The target was a (2Fe-2S)-binding protein from Aminiphilus: MEHNRDDEGEEHMDWEKASQQTVVCAATGTTKRDVVRAIAQGAETVADVAAATGACGECCAENLQGILDVYLTALRVMRSGCG

The starting binder was a nanobody of 126 residues: QVQLQESGGGLVQAGGSLRLSCAASERLSDATTIGWFRQGPGKEREFAAAIRWSSGSTYYADSVKGRFTISRDNDKNTVYLQMNSLKPDDTAVYYCAAGYIIFPSRVGNEDAYEYWGQGTQVTVSS

In silico complex, binder last:
């Protein structure tokens, strides 16, 4: 079960389930779709994502890193062929 | 930019078969998933089947399991949907779609698919 708040009232984003249209960098209008495409094409760091998408790596680092953490883990599993 | 072109649609009697093709304009990457979605008259578009390009893993909606088979031809950069035991309820415009769907749980979500073909009509007469 997904939890949207923690003890301090912060929202915890479930990047796996988030809409592809979700704006993840308001400064640039960068969407989750843009970031996932960059990751699928080789981006591995916030700096890589910023270079590929135009996102603001400093302003939006939390969201970008959150997406990277979730998607890089899943991508490694997919590529390992443990199925 | 990936462009997708569907073909193979047409009119068929109930119980019959059709094979749809989806040709991609570029070589597909290992992270690419190709899916088929369909929209019947007066209905919302719904997931039918998907295949991961690299592994060949397949996914099906419950409504088509056992009747439809999705497959790929790497040399032709093409995905096929073999549709057997067709029913009038299978009448729809069938869309081929592609996206970077890293999580299997999301293969049925049309929101995850970035590139879409223009669709091909399948009509199943009773």
């Amino acid at each position: 079960m997904e939890h949207n708040r923690d003890d301090e009232g912060e929202e915890h984003m479930d990047w796996e389930k988030a809409s592809q249209q979700t704006v993840v960098c308001a400064a640039t209008g960068t969407t989750k779709r843009d970031v996932v495409r960059a990751i699928a094409q080789g981006a591995e760091t916030v700096a890589d994502v910023a270079a590929a998408t135009g996102a603001c790596g400093e302003c939006c680092a939390e969201n970008l890193q959150g997406i990277l953490d979730v998607y890089l883990t899943a991508l490694r599993v997919m590529r390992s062929g443990c199925g | 930019q990936v462009q997708l072109q569907e073909s193979g649609g047409g009119l068929v009697q109930a119980g019959g078969s059709l094979r749809l093709s989806c040709a991609a304009s570029e070589r597909l990457s290992d992270a690419t998933t190709i899916g088929w979605f369909r929209q019947g008259p007066g209905k919302e578009r719904e997931f039918a089947a998907a295949i991961r390009w690299s592994s060949g893993s397949t996914y099906y909606a419950d409504s088509v399991k056992g009747r439809f088979t999705i497959s790929r031809d790497n040399d032709k950069n093409t995905v096929y949907l073999q549709m057997n035991s067709l029913k009038p309820d299978d009448t729809a415009v069938y869309y081929c779609a592609a996206g970077y769907i890293i999580f299997p749980s999301r293969v049925g979500n049309e929101d995850a698919y970035e590139y879409w073909g223009q669709g091909t009509q399948v009509t199943v007469s009773s």

The site combined a polar target loop, E16 to Q21, with helices bearing the basic R33, R37 and R79 and a largely hydrophobic surface that included V36, A40, V70, Y71, A74, L75 and M78. The nanobody met it mainly through CDR3, with help from CDR1. Numbering runs sequentially along each chain and follows no antibody scheme. All structures and outcomes were computed, and none was confirmed by experiment.

The first mutant was Y100->K/F103->Q, in CDR3. Y100 had rested against the target's R37 and A40, and F103 against its E16, V70, Y71 and A74. Taken together, the changes appeared to disfavor predicted binding strongly. No reliable placement of the binder emerged. Trading two rings for flexible polar side chains probably removed important packing, though neither change could be blamed alone.

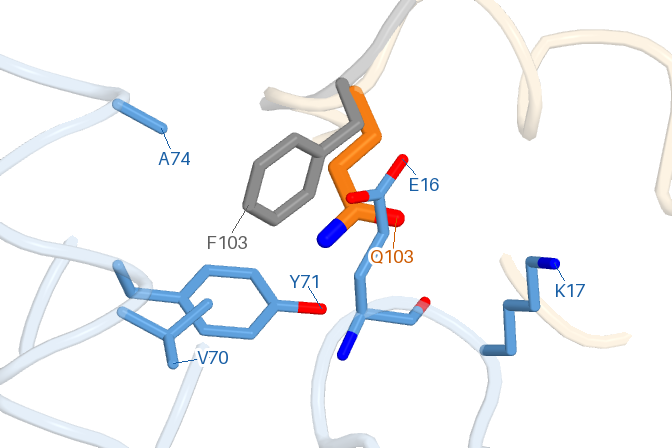
F103->Q is overlaid on the earlier pose, with the old side chain gray, the new one orange, and target residues E16, K17, V70, Y71 and A74 blue. Each close-up shows one of several predicted models, with close polar atoms joined by dashes; a bond that most other predictions lack is treated as absent in the text.

Y100->L replaced only the ring lying against target R37 and A40. In this binder, the change reduced predicted binding. Leucine still touched R37 but lost A40, suggesting that a shorter, branched side chain could not span the surface that a ring covered.

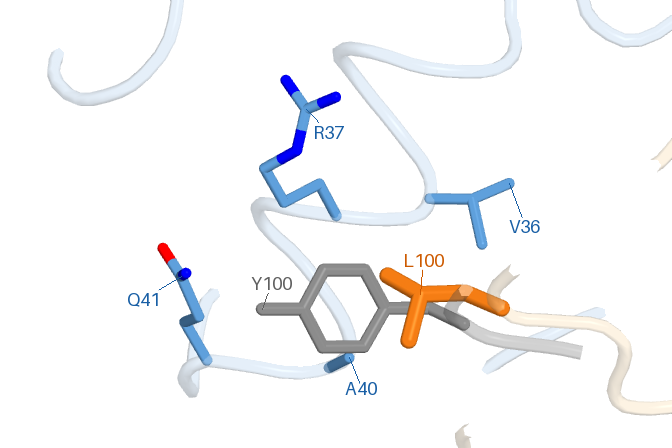
Y100->L is shown with target V36, R37, A40 and Q41.

E114->L replaced a CDR3 glutamate that lay against target R33 and formed a salt bridge with R37. The mutant's modelled grip was far looser than before, and its position became uncertain. Leucine had no charge to offer the two arginines, which likely explained the loss.

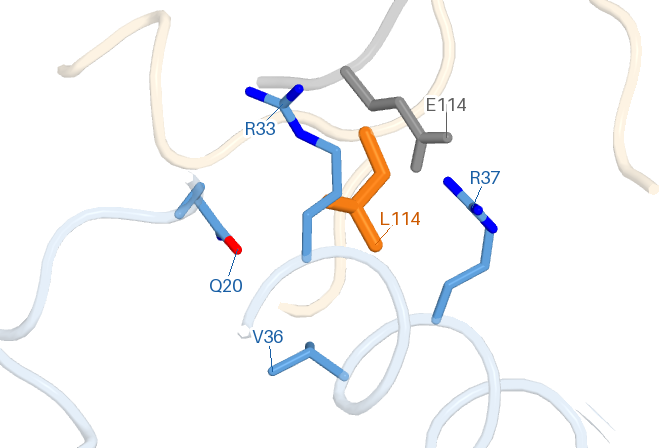
E114->L is shown with target Q20, R33, V36 and R37.

R106->S shortened a CDR3 side chain that touched target E16 and K17. Relative to the best design so far, still the starting one, this gave a roughly equivalent predicted binder. Serine made no lasting contact, so the arginine's packing seemed dispensable. The change was not kept.

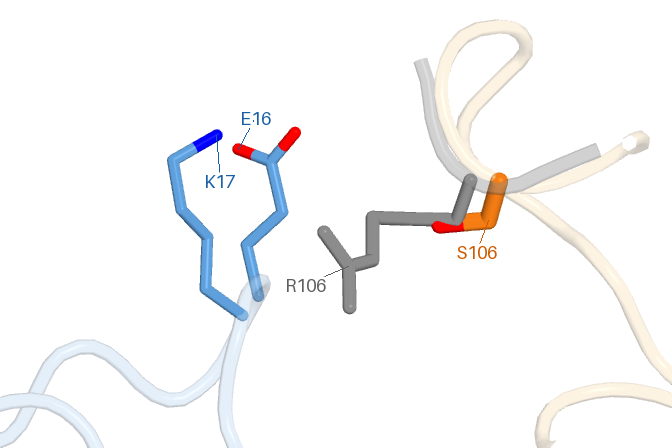
R106->S is shown with target E16 and K17.

A31->F/F103->K altered a CDR1 alanine touching target A40 and the ring set against target E16, V70, Y71 and A74. This binder was predicted to fall far short of the best design so far, and it had no clear binding position. Crowding at 31, a charge on the hydrophobic patch at 103, or both could have been responsible.

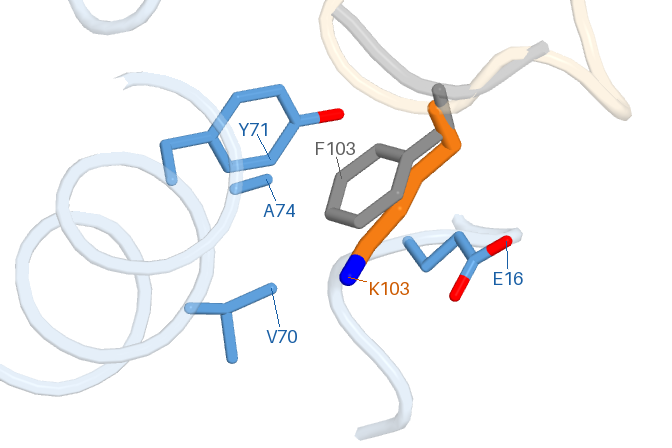
F103->K is overlaid on the earlier pose beside target E16, V70, Y71 and A74.

Y113->P changed a CDR3 residue that only grazed target R33. Taken on its own, it appeared to disfavor predicted binding strongly. The binder could no longer be placed with confidence. So slight a contact could not explain this, but proline restricts the backbone and lacks an amide hydrogen, and may have distorted the loop.

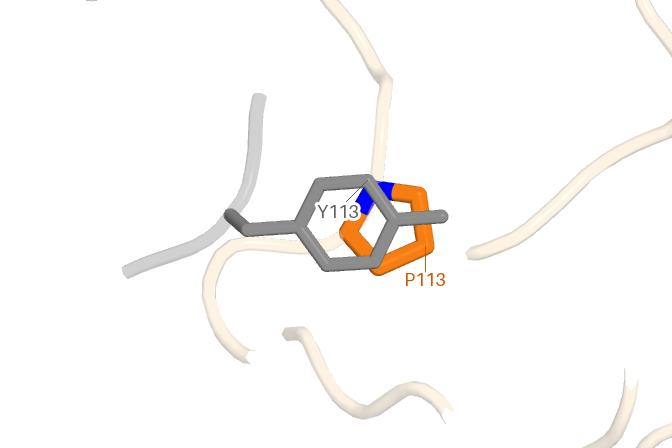
Y113->P is shown with no target residue near enough to draw.

Y113->H put a different ring at the same position on the fringe of target R33. In this binder, it left predicted binding about the same and was not kept. Histidine also just brushed R33, while the binder's R52 gained packing against target M78. The loop apparently tolerated another aromatic residue here.

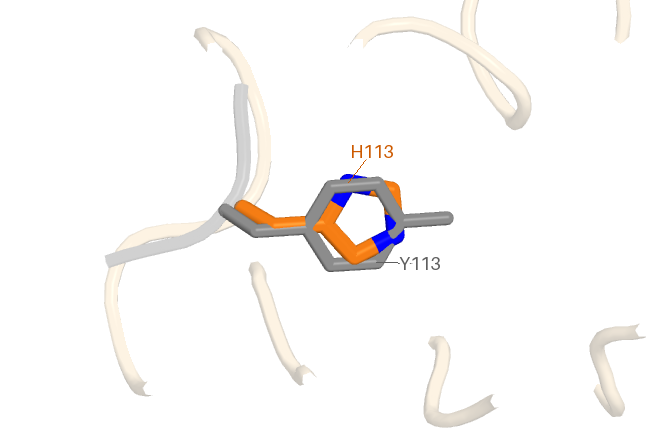
Y113->H is shown with no target residue near enough to draw.

E114->Q neutralized the glutamate beside target R33 and R37 while nearly preserving its shape. The mutant's computed grip was far looser than before, with no dependable arrangement of the complex. Since glutamine can still form hydrogen bonds, this result and the leucine one pointed to the negative charge as the feature that mattered.

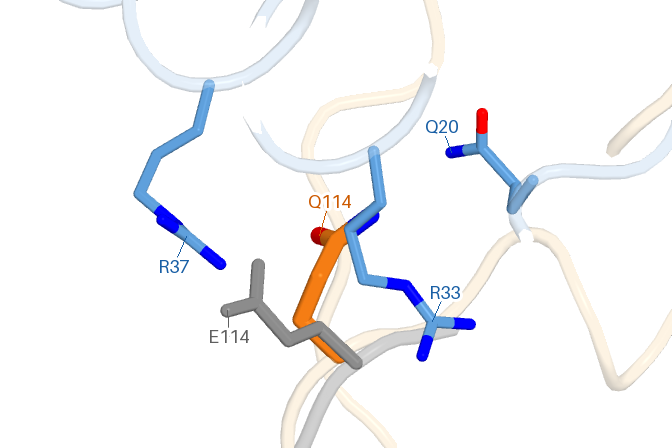
E114->Q is overlaid on the earlier pose beside target Q20, R33 and R37.

Y100->K/E114->I replaced two partners of target R37, the ring that also touched A40 and the acid that also touched R33. Relative to the best design so far, the pair made a far poorer predicted binder, whose placement was unresolved. Adding a positive charge and removing a negative one near arginines was plausibly repulsive, although the two effects were not separated.

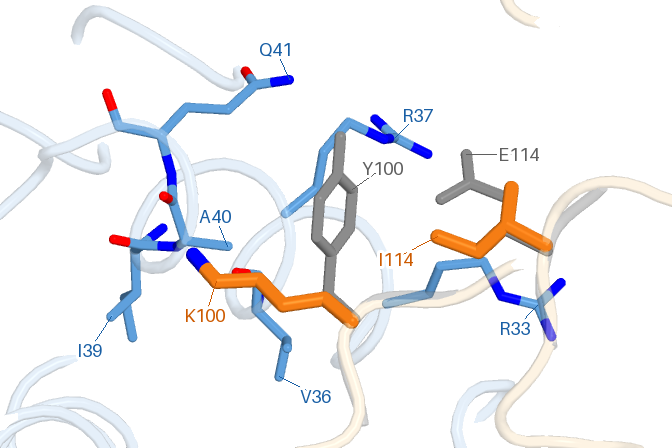
Y100->K/E114->I is overlaid on the earlier pose near target R33, V36, R37 and A40.

D30->P removed the CDR1 aspartate that formed a salt bridge with target R79. The binder with this change was predicted to underperform the best design so far. Proline held no stable contact, so the lost charge pair was the likely cost, perhaps along with a stiffer loop.

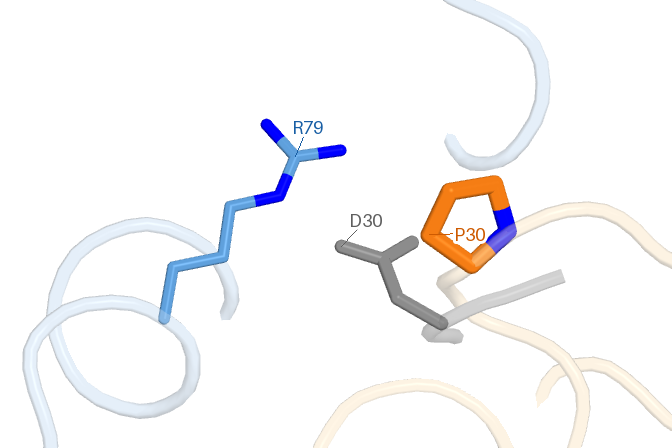
D30->P is shown with target R79.

Y100->F/F103->D took the hydroxyl off the ring beside target R37 and A40, and replaced the ring against target E16, V70, Y71 and A74 with an acid. Together, the changes appeared to disfavor predicted binding. The binder shifted, with F100 meeting target V36, Y71 and L75 and D103 scarcely reaching E16. Binder I102 and R106 made new interactions with E16, but D30 lost target R79, I102 lost L75, and S105 lost its hydrogen bond to E16. Aspartate probably suited the hydrophobic patch poorly, though this mutant did not isolate it.

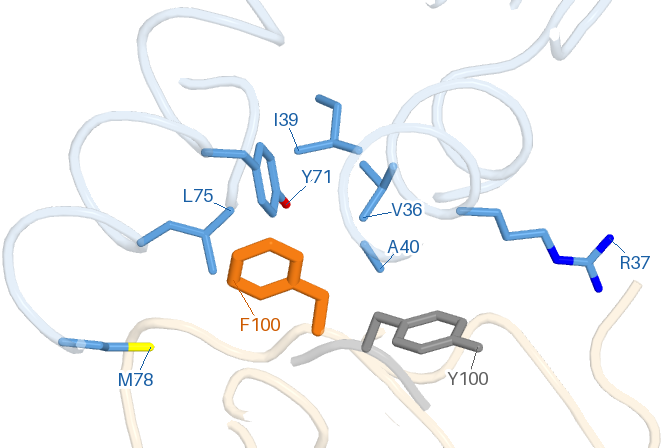
Y100->F is shown with target residues including V36, R37, A40, Y71 and L75.

R52->L changed a CDR2 residue in marginal contact with target M78. In this binder, it did not appreciably alter predicted binding and was not kept. Leucine found no consistent partner, suggesting that this position contributed little.

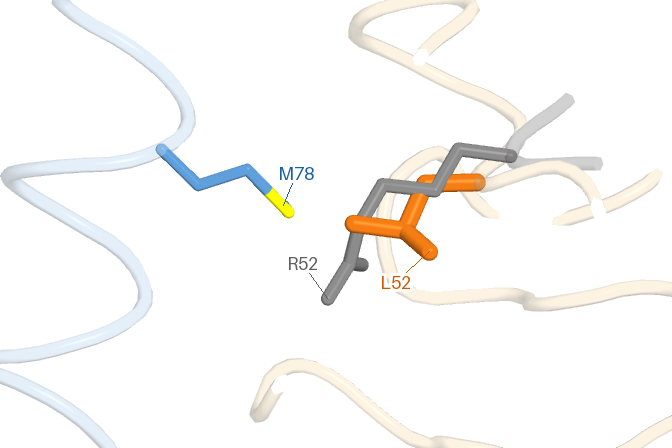
R52->L is shown with target M78.

D30->Y/D111->N removed two acids. D30 had paired with target R79, while D111 in CDR3 had hydrogen-bonded to target S19 and the backbone of Q20, packed against Q20, and bonded to R33 through its own backbone. The mutant's expected grip was far looser than before, and no convincing complex formed. Loss of the salt bridge, disruption of the hydrogen bonds, or both may have been the cause.

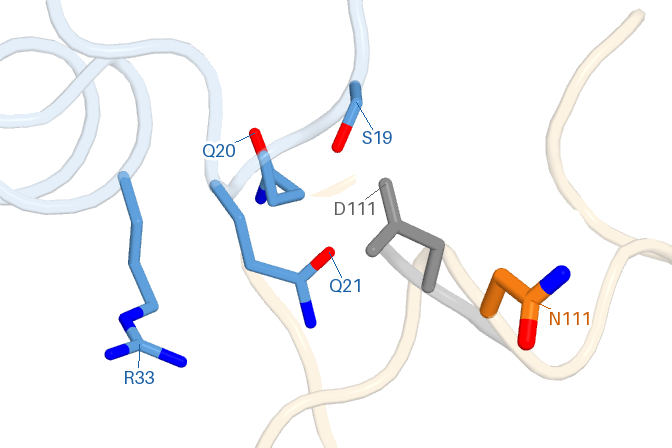
D111->N is shown with target S19, Q20, Q21 and R33.

S105->N/D111->S altered the CDR3 serine that hydrogen-bonded to target E16 and the aspartate that engaged target S19, Q20 and R33. Relative to the best design so far, the result was a much poorer predicted binder, with no well-defined position. Hydrogen bonds depend on precise distances, so lengthening one side chain and shortening the other may have spoiled the fit.

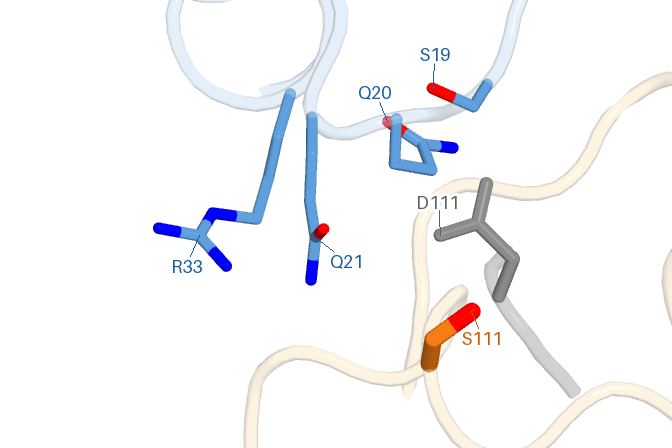
D111->S is shown with target S19, Q20, Q21 and R33.

F103->Y/D111->K added a hydroxyl to the ring against target E16, V70, Y71 and A74, and reversed the charge beside target S19, Q20 and R33. This binder was predicted to trail the best design so far by a wide margin and could not be reliably positioned. Lysine cannot accept hydrogen bonds as aspartate does, a plausible cause, but the hydroxyl might also have interfered.

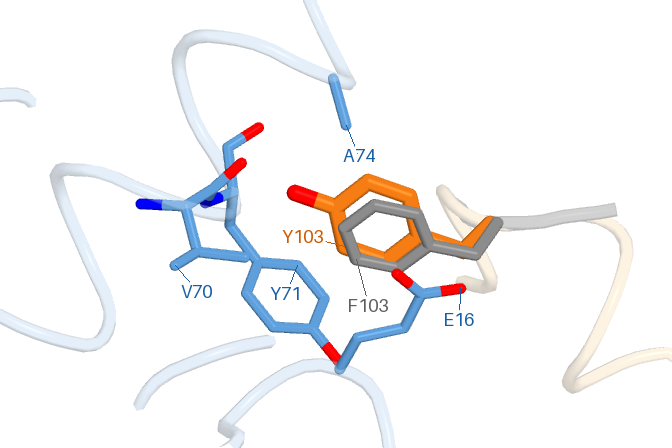
F103->Y is overlaid on the earlier pose beside target E16, V70, Y71 and A74.

A112->E lengthened a CDR3 residue that had hardly reached target Q20. Taken on its own, it appeared to favor predicted binding, and the mutant became the best design so far. Glutamate packed against Q20 and hydrogen-bonded to it, while binder D111 gained a hydrogen bond to target Q21. The longer polar side chain seemed to bridge a gap that alanine had left open.

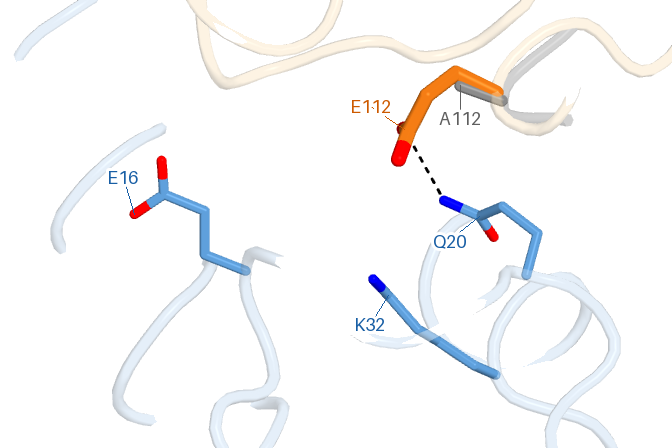
A112->E is shown with target E16, Q20 and K32.

Y100->F/Y113->F removed two hydroxyls from the design carrying E112. There, Y100 had lain against target R37 and A40 and hydrogen-bonded to Q41, while Y113 had skimmed R33. In this binder, the pair boosted predicted binding and was kept. F100 settled against target V36, A40 and L75, and F113 still only skimmed R33. Binder D30 and A31 gained packing against target M78, and D111 against S19. Losing the hydroxyl may have let the ring at 100 sit on more hydrophobic surface, but the gain could not be assigned to either change alone.

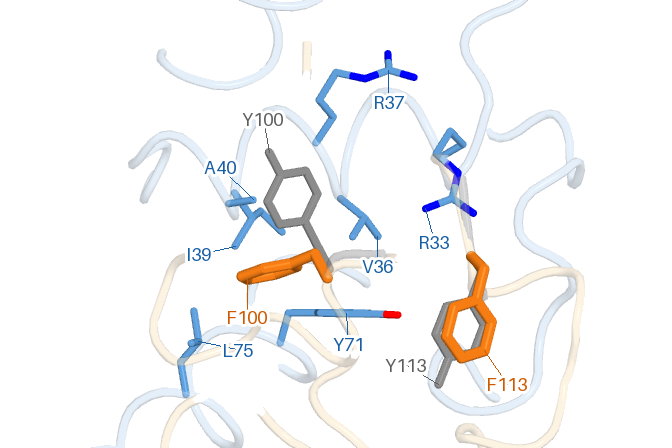
Y100->F/Y113->F is shown with target residues including R33, V36, R37, A40 and L75.

The best design overall carried Y100->F/A112->E/Y113->F and was predicted to bind far better than the start, with moderate confidence in its modelled interface: QVQLQESGGGLVQAGGSLRLSCAASERLSDATTIGWFRQGPGKEREFAAAIRWSSGSTYYADSVKGRFTISRDNDKNTVYLQMNSLKPDDTAVYYCAAGFIIFPSRVGNEDEFEYWGQGTQVTVSS

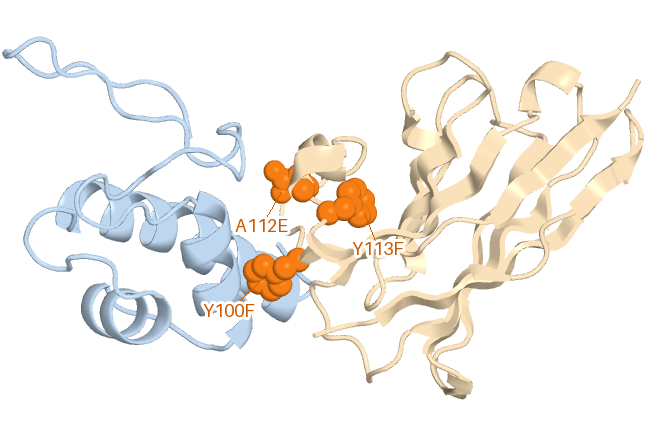
The final complex is shown with the target pale blue, the binder pale orange, and the side chains of Y100->F/A112->E/Y113->F as orange spheres.

For this target, the predictions favored a hydrophobic CDR3 center flanked by acids. The center was an aromatic ring at 100, phenylalanine in the best design, against target V36, A40 and L75, with I102 and F103 covering the patch around target Y71 and A74. Around it, binder E114 and D30 paired with target R37 and R79, respectively, while D111 and E112 engaged the target loop at Q20 and S105 bonded to its E16. The support for F103, S105 and D111 came only from contacts and combined changes, and I102 was never varied.

Binder positions 52 and 106 tolerated the substitutions tried, and 113 accepted other rings. The predictions argued against neutralizing E114, placing proline at 30 or 113, shortening the ring at 100 to leucine, and combinations that removed D111 or put charged or strongly polar side chains at 100 or 103.